Scientist: A phenylalanine juts from a helix of dynein light chain roadblock, our target, beside a strand that the starting minibinder pairs with.

The target sequence is: MAEVEETLKRLQSQKGVQGIIVVNTEGIPIKSTMDNPTTTQYASLMHSFILKARSTVREIDPQNDLTFLRIRSKKNEIMVAPDKDYFLIVIQNPTE

The starting binder is: DDYDLDGYLVIGAQVLKEKDADGNTLTFLLLVLYNPKTGKYEADIILIAENDPNVVVDPSLTLIYDDDGNIIGYILSVFIYYDDDQ

This is the structural model for those sequences.
């Protein structure tokens, strides 16, 4: 928990970051810089996307795994990075 | 630098449909990206349509190989139409 808190502070200070959510491997939010309804919506959707994307990568190359997931829309960009026992979700302004 | 995806190959394409909190249908295109220089696999999920349950997104992906069997390119076509057959 202390390691996660330090990482959240560092990431939240970056330009364009709207919010940060940490979920466990079951998709349950354990830390968030956003309100509860928003956190729940993002966590549920990202967990579904992570499972599907990992499954697709494993079908293509069973010896490898997904290293990074990006979701893009007109309003924002969402970055998902696995980290040991957690998934880090960063919501940010569109970069391009 | 508008070309951040240089060197990545699209090696998978799939349509995802989900619901938002209000029950509206969201249609996404999932792309699986591979960088042969790093060996990394990444996913790119693009929102195609909101509040349009009848939209059909039909990706077609063809991979291009060199003589050694390495993937060196791709052709991705995405056909979008409405299937309003009731």
């Amino acid at each position: 928990m202390a390691e996660v808190e330090e990482t959240l502070k560092r990431l939240q200070s970056q330009k364009g970051v709207q919010g940060i959510i940490v979920v466990n491997t079951e998709g349950i939010p354990i830390k968030s810089t956003m309100d509860n309804p928003t956190t729940t919506q993002y966590a549920s959707l990202m967990h579904s996307f992570i499972l599907k994307a990992r499954s697709t990568v494993r079908e293509i190359d069973p010896q490898n795994d997904l290293t990074f997931l990006r979701i893009r829309s007109k309003k924002n960009e969402i970055m998902v990075a696995p980290d040991k026992d957690y998934f880090l979700i960063v919501i940010q302004n569109p970069t391009e | 630098d508008d070309y951040d995806l240089d060197g990545y190959l699209v090696i998978g394409a799939q349509v995802l449909k989900e619901k938002d909190a209000d029950g509206n249908t969201l249609t996404f295109l999932l792309l699986v990206l591979y960088n042969p220089k790093t060996g990394k696999y990444e996913a790119d999920i693009i929102l195609i349509a909101e509040n349009d349950p009848n939209v059909v997104v039909d990706p077609s992906l063809t991979l291009i190989y060199d003589d050694d069997g390495n993937i060196i390119g791709y052709i991705l076509s995405v056909f979008i139409y409405y299937d309003d057959d009731q």

How does the binder sit against that residue?

Colleague: Every structure and change in binding here is calculated by a model that judges predicted interfaces, and none is measured. The phenylalanine is target F49, met by binder L16, E18, F28 and I45. The binder's first and second strands cover the helix, while its third forms backbone hydrogen bonds along target T67 to R72.

Scientist: What happens with G7D/L30M, in a binder loop and the second strand?

Colleague: Predicted affinity increases, making this variant the incumbent, the design that further substitutions build on. Binder L30 touches target A53, whereas the longer, flexible methionine also reaches K52. Position 7 has no stable target contact before or after, so methionine is the likelier contributor, though neither substitution is tested alone.

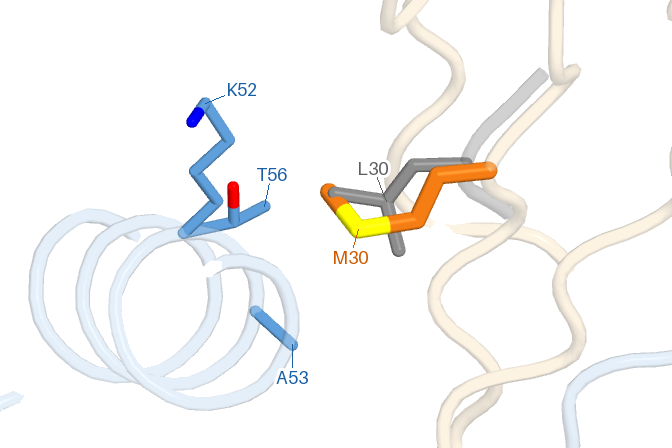
Binder L30M is shown with target K52, A53 and T56, with the old side chain gray, the new one orange and target residues blue. These views use one predicted model apiece and draw its polar contacts as dashes; only those that persist from model to model count as bonds in the text.

Scientist: And E18P/L47I, on the first and third strands?

Colleague: That ranks far lower, with no reliable bound arrangement. In the incumbent, E18 lies against target L45 and F49, hydrogen-bonds to S48 and pairs with K52, while binder L47 makes a backbone bond to target R72. Proline lacks the carboxylate and suits strands poorly, which may be the problem.

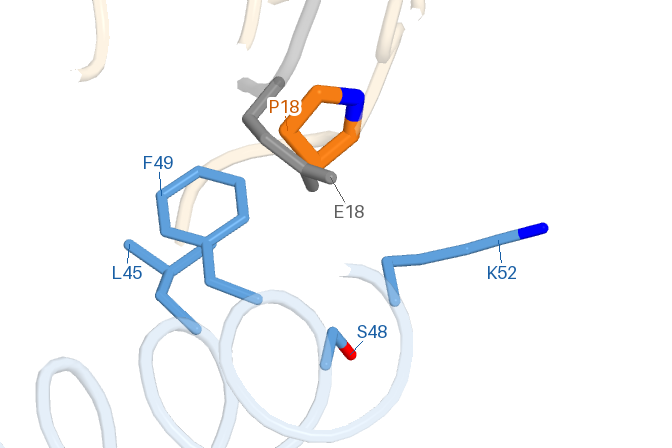
Binder E18P appears with target L45, S48, F49 and K52.

Scientist: How does F28Q/E42S fare, on the second and third strands?

Colleague: Predicted affinity decreases sharply, and the model cannot place the binder with confidence. Binder F28 normally rests on target F49 and I71, and binder E42 on target F68. Smaller polar side chains would probably cover these hydrophobic surfaces poorly.

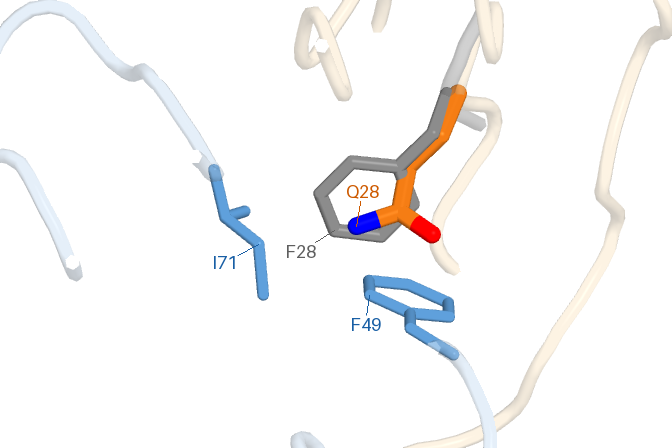
Binder F28Q is overlaid on the incumbent's pose beside target F49 and I71.

Scientist: What about G12F/E42V, on the first and third strands?

Colleague: It ranks higher and becomes the incumbent. Binder G12 has no lasting contact, but phenylalanine reaches target T56 and I60. Valine keeps the glutamate's contact with target F68, using a nonpolar side chain well suited to strands. Either or both could help.

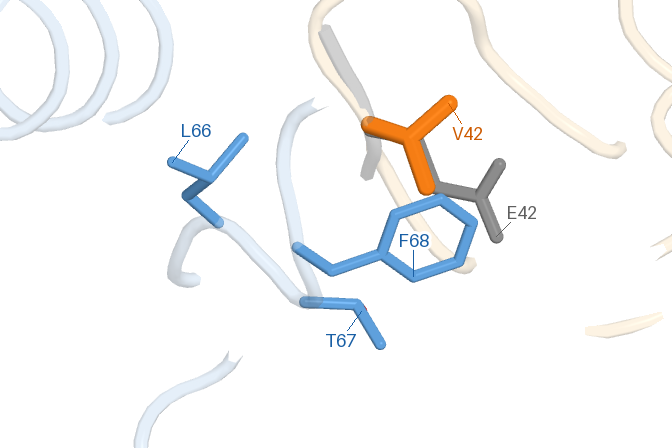
Binder E42V is drawn with target L66, T67 and F68.

Scientist: What does V32P/V42Y do?

Colleague: It is expected to reduce affinity greatly. On the binder's second strand, V32 sits against target T56, whereas proline only grazes T56 and I60. Tyrosine keeps target F68 and adds T67, so I suspect the proline, which removes a backbone hydrogen-bond donor from the sheet.

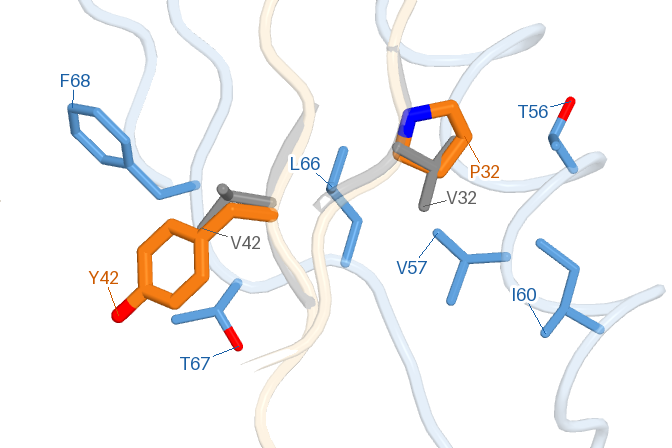
Binder V32P/V42Y appears with target T56, V57, I60 and L66 to F68.

Scientist: And Y3D/V42E, which alters a loop and restores the glutamate?

Colleague: Predicted affinity is lower. Binder Y3 touches target F68 and M79, and aspartate holds neither. Position 42 still meets target F68. Both substitutions add charge where the partners are hydrophobic, a plausible cost that I cannot divide between them.

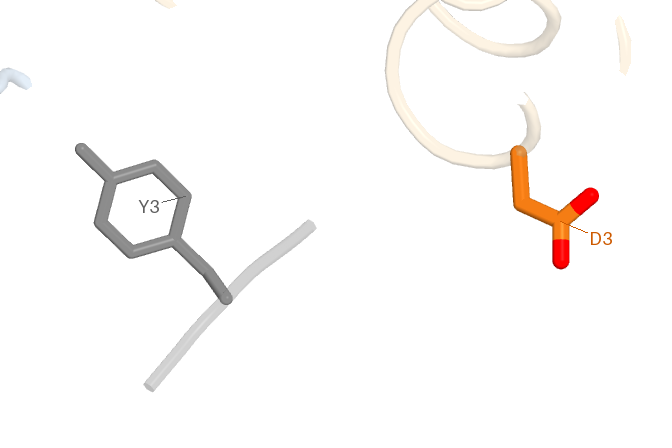
Binder Y3D is shown with the old binder overlaid on the new pose and no target residue near enough to draw.

Scientist: How about Y3V/I45D?

Colleague: By the model, it is much less likely to bind, and no dependable pose emerges. Binder I45, on the third strand, contacts target F49 and I71 while its backbone pairs with R70 and R72. Burying aspartate there is probably costly, although the binder's Y3 ring is removed too.

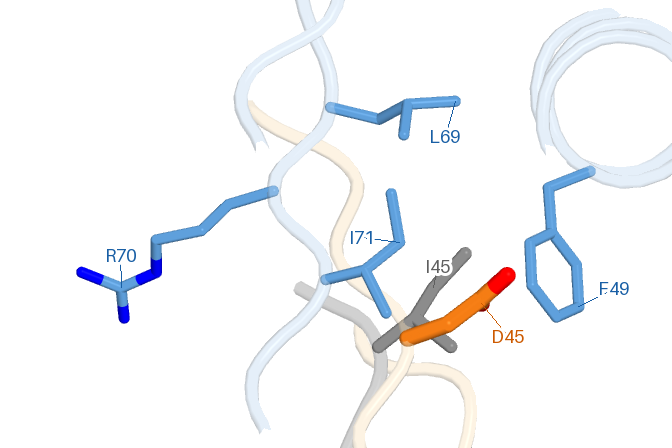
Binder I45D is overlaid on the incumbent's pose among target F49, L69, R70 and I71.

Scientist: Where does Q14I/F28N rank?

Colleague: Far lower, and its placement is uncertain. Binder Q14, on the first strand, only brushes target K52 and T56, while binder F28 lies against target F49. Exchanging that ring for a small polar amide looks the likelier cause, echoing the variant with glutamine there.

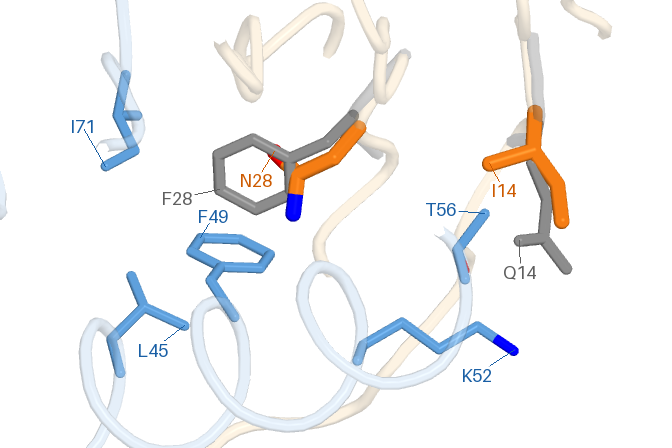
Binder Q14I/F28N is overlaid on the incumbent's pose with target L45, F49, K52, T56 and I71.

Scientist: What comes of L5D/D44I, in a loop and the third strand?

Colleague: Predicted affinity decreases. Binder L5 touches target F68, a contact aspartate gives up. Binder D44 forms salt bridges with target R70 and R72, whereas isoleucine merely skims L69 and R70. Those arginines seem to favor an acidic partner, though either loss could matter.

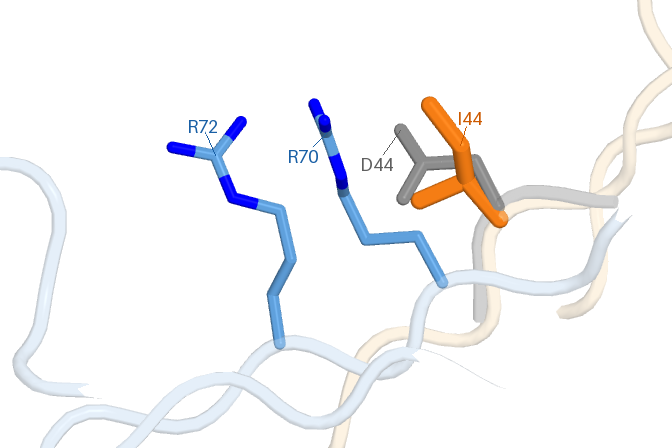
Binder D44I is shown beside target R70 and R72.

Scientist: And D1S/G39D, at the amino terminus and on the third strand?

Colleague: Predicted affinity is higher, so both carry forward into the incumbent. Position 1 makes no persistent target contact either way. Binder D39 keeps glycine's backbone hydrogen bond to target N64 but brings a like charge near target D61. The contacts do not explain this gain.

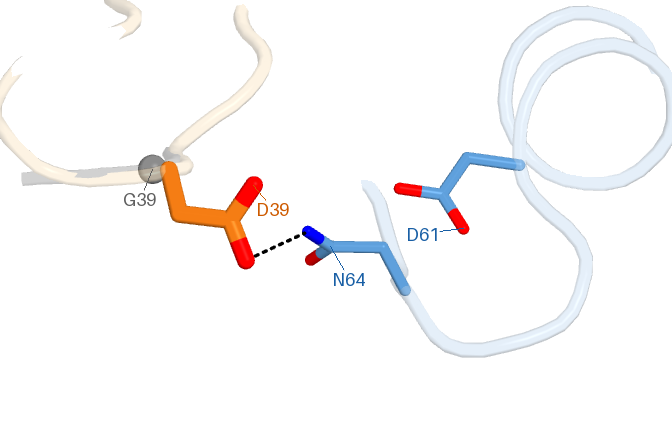
Binder G39D is drawn with target D61 and N64.

Scientist: What is the effect of F28Y/I45V?

Colleague: The variant ranks lower. Tyrosine keeps the phenylalanine's contact with target F49 but loses I71. Valine retains isoleucine's partners, target F49 and I71, along with the backbone pairing. An added hydroxyl or a shorter side chain may fit this hydrophobic patch less snugly.

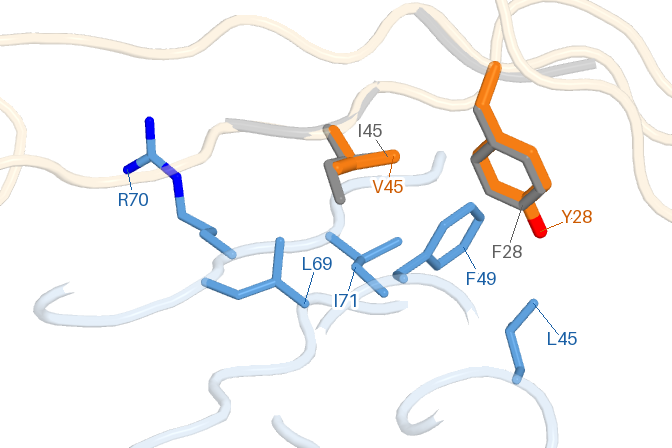
Binder F28Y/I45V appears with target L45, F49, L69, R70 and I71.

Scientist: How does A21F/F28I compare?

Colleague: Predicted affinity is much lower. In a binder loop, A21 hardly reaches target Q41, while phenylalanine engages Q41 and L45. But binder I28 loses hold of target F49 and I71, and the pose shifts. Binder L16 also leaves target F49, and binder E18 leaves target L45 and S48. The new loop contacts apparently cannot compensate, and may even encourage the shift.

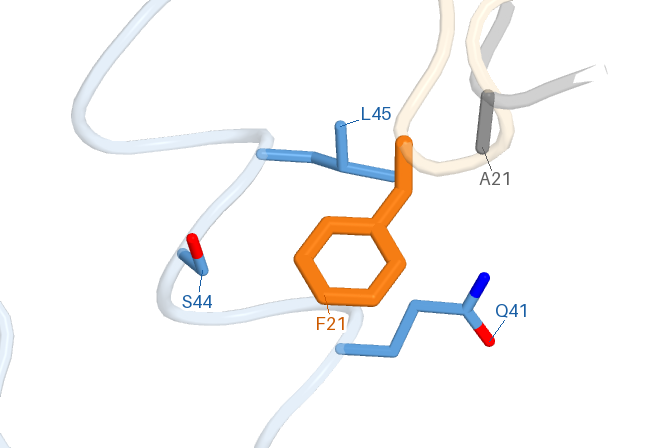
Binder A21F is shown near target Q41, S44 and L45, with the old binder overlaid on the new pose.

Scientist: What about F28Y/Y41K?

Colleague: A large decrease in affinity is predicted. On the third strand, binder Y41 rests against target V57, D61 and N64 and hydrogen-bonds to D61. Lysine keeps V57 and forms a salt bridge with D61, but loses N64. Binder Y28 retains target F49 and I71 here, so the missing ring at 41 is a reasonable suspect, though not isolated.

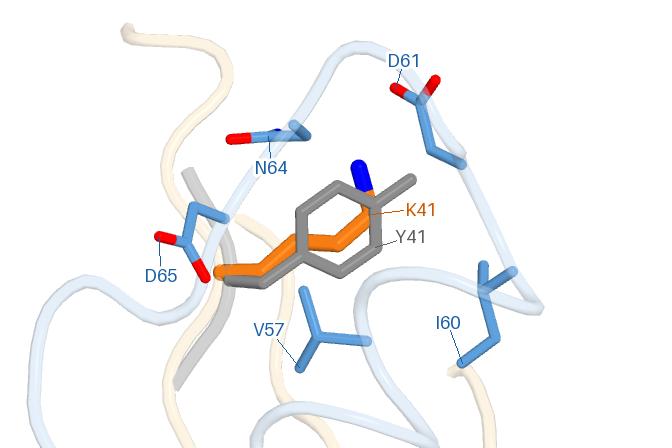
Binder Y41K is drawn with target V57, I60, D61, N64 and D65.

Scientist: And F28R/I46V?

Colleague: It ranks far lower, without a trustworthy complex. Binder I46, on the third strand, scarcely meets target R72. Arginine at 28 would put charge where the ring covers target F49 and I71, which seems the greater disturbance.

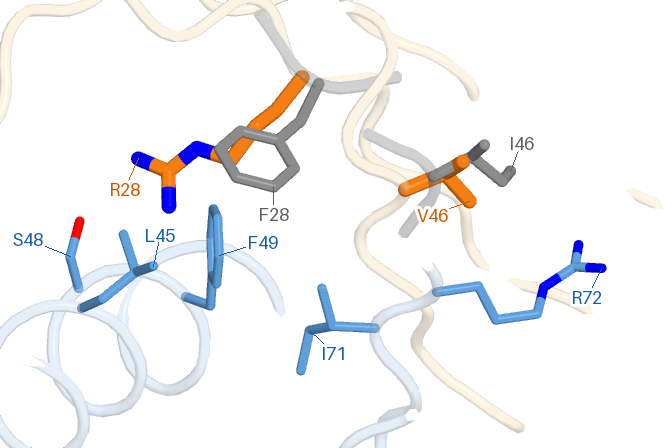
Binder F28R/I46V is overlaid on the incumbent's pose with target L45, S48, F49, I71 and R72.

Scientist: What does the model make of L5Y/D39S?

Colleague: It expects reduced affinity. Binder L5 now only grazes target R70, whereas tyrosine lies against it and adds a hydrogen bond. Serine removes the like charge near target D61 but loses the backbone bond to N64. That loss might outweigh the gains.

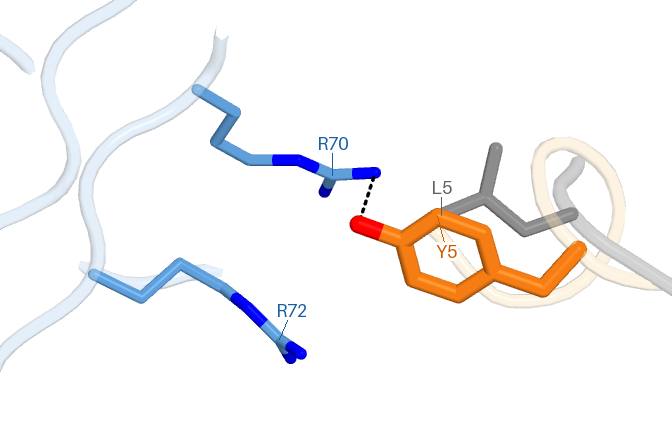
Binder L5Y appears beside target R70 and R72.

Scientist: How does E18D/Y41I do?

Colleague: Predicted affinity drops steeply. Aspartate keeps the charge of binder E18 but is shorter, losing target F49 and the S48 hydrogen bond and hardly reaching L45. Isoleucine preserves the tyrosine's contacts with target V57 and N64, but not its hydrogen bond to D61. Reach may matter at both positions.

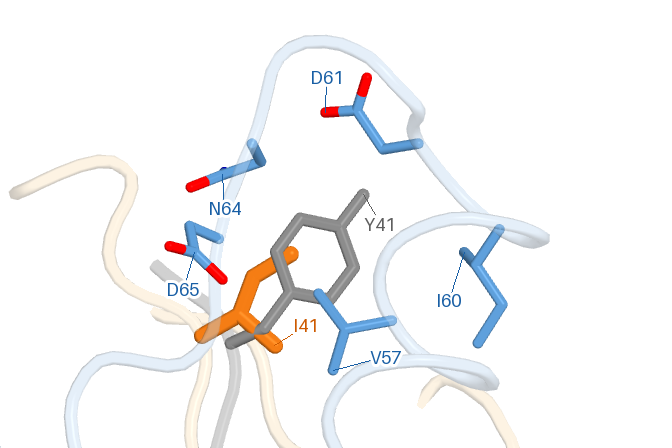
Binder Y41I is shown with target V57, I60, D61, N64 and D65.

Scientist: And F28L/D39H?

Colleague: Predicted affinity is about unchanged, and the incumbent stays. Leucine keeps target F49 but not I71, while histidine loses the backbone bond to target N64. Elsewhere, binder L16 and E18 lose contacts, while binder L26, V32 and I45 pick up target L45, I60 and L69, respectively. These changes may balance, suggesting that position 28 need not be aromatic.

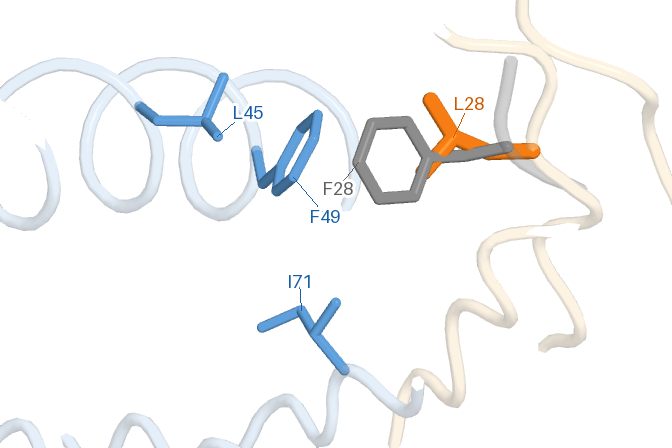
Binder F28L is drawn with target L45, F49 and I71.

Scientist: What happens with E18R/M30W?

Colleague: The model finds it far less likely to bind and settles on no convincing pose. Binder M30 fits against target K52, A53 and T56, where tryptophan may be too bulky. Arginine reverses the charge of binder E18, which meets target L45, S48 and F49 near the positive K52. Either could disrupt the interface.

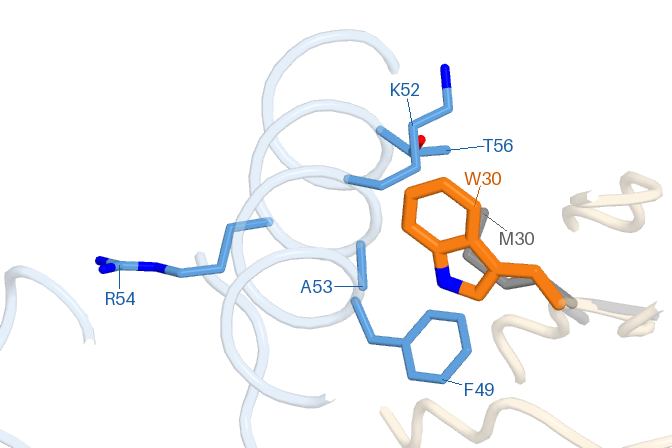
Binder M30W is overlaid on the incumbent's pose with target F49, K52, A53, R54 and T56.

Scientist: Which design is best overall?

Colleague: The incumbent carrying D1S/G7D/G12F/L30M/G39D/E42V. It ranks far higher than the start, and its interface is confidently predicted.

Its sequence is: SDYDLDDYLVIFAQVLKEKDADGNTLTFLMLVLYNPKTDKYVADIILIAENDPNVVVDPSLTLIYDDDGNIIGYILSVFIYYDDDQ

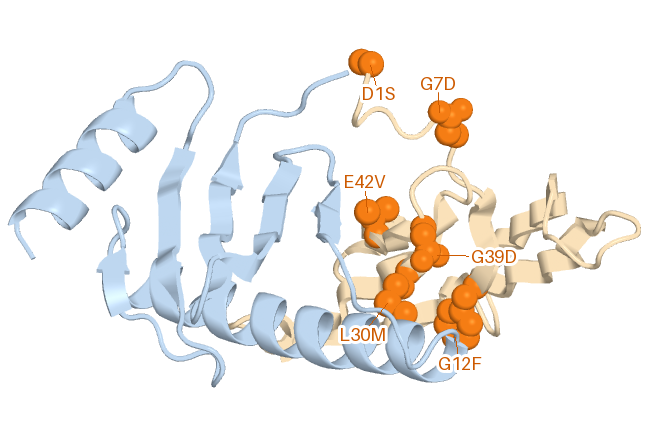
The whole final complex shows the target in pale blue and the binder in pale orange, with side chains that differ from the start as orange spheres.

Scientist: So what does this target want from a binder?

Colleague: The predictions favor a strand paired along target T67 to R72, with hydrophobic cover for the neighboring helix. Around target F49, that means binder L16, F28 and I45, with leucine tolerated at 28 in one variant. Binder F12, M30 and V32 cover the stretch from target K52 to I60, and binder V42 meets target F68. For polar contacts, the model favors binder E18 reaching target S48, binder Y41 bonding to target D61, and an acidic binder residue at 44 facing target R70 and R72.

The predictions argue against proline in the binder's strands, polar or charged residues at 28 and 45, great bulk at 30, and shorter side chains at 18 and 41. Because the substitutions come in pairs, each of these preferences remains an inference.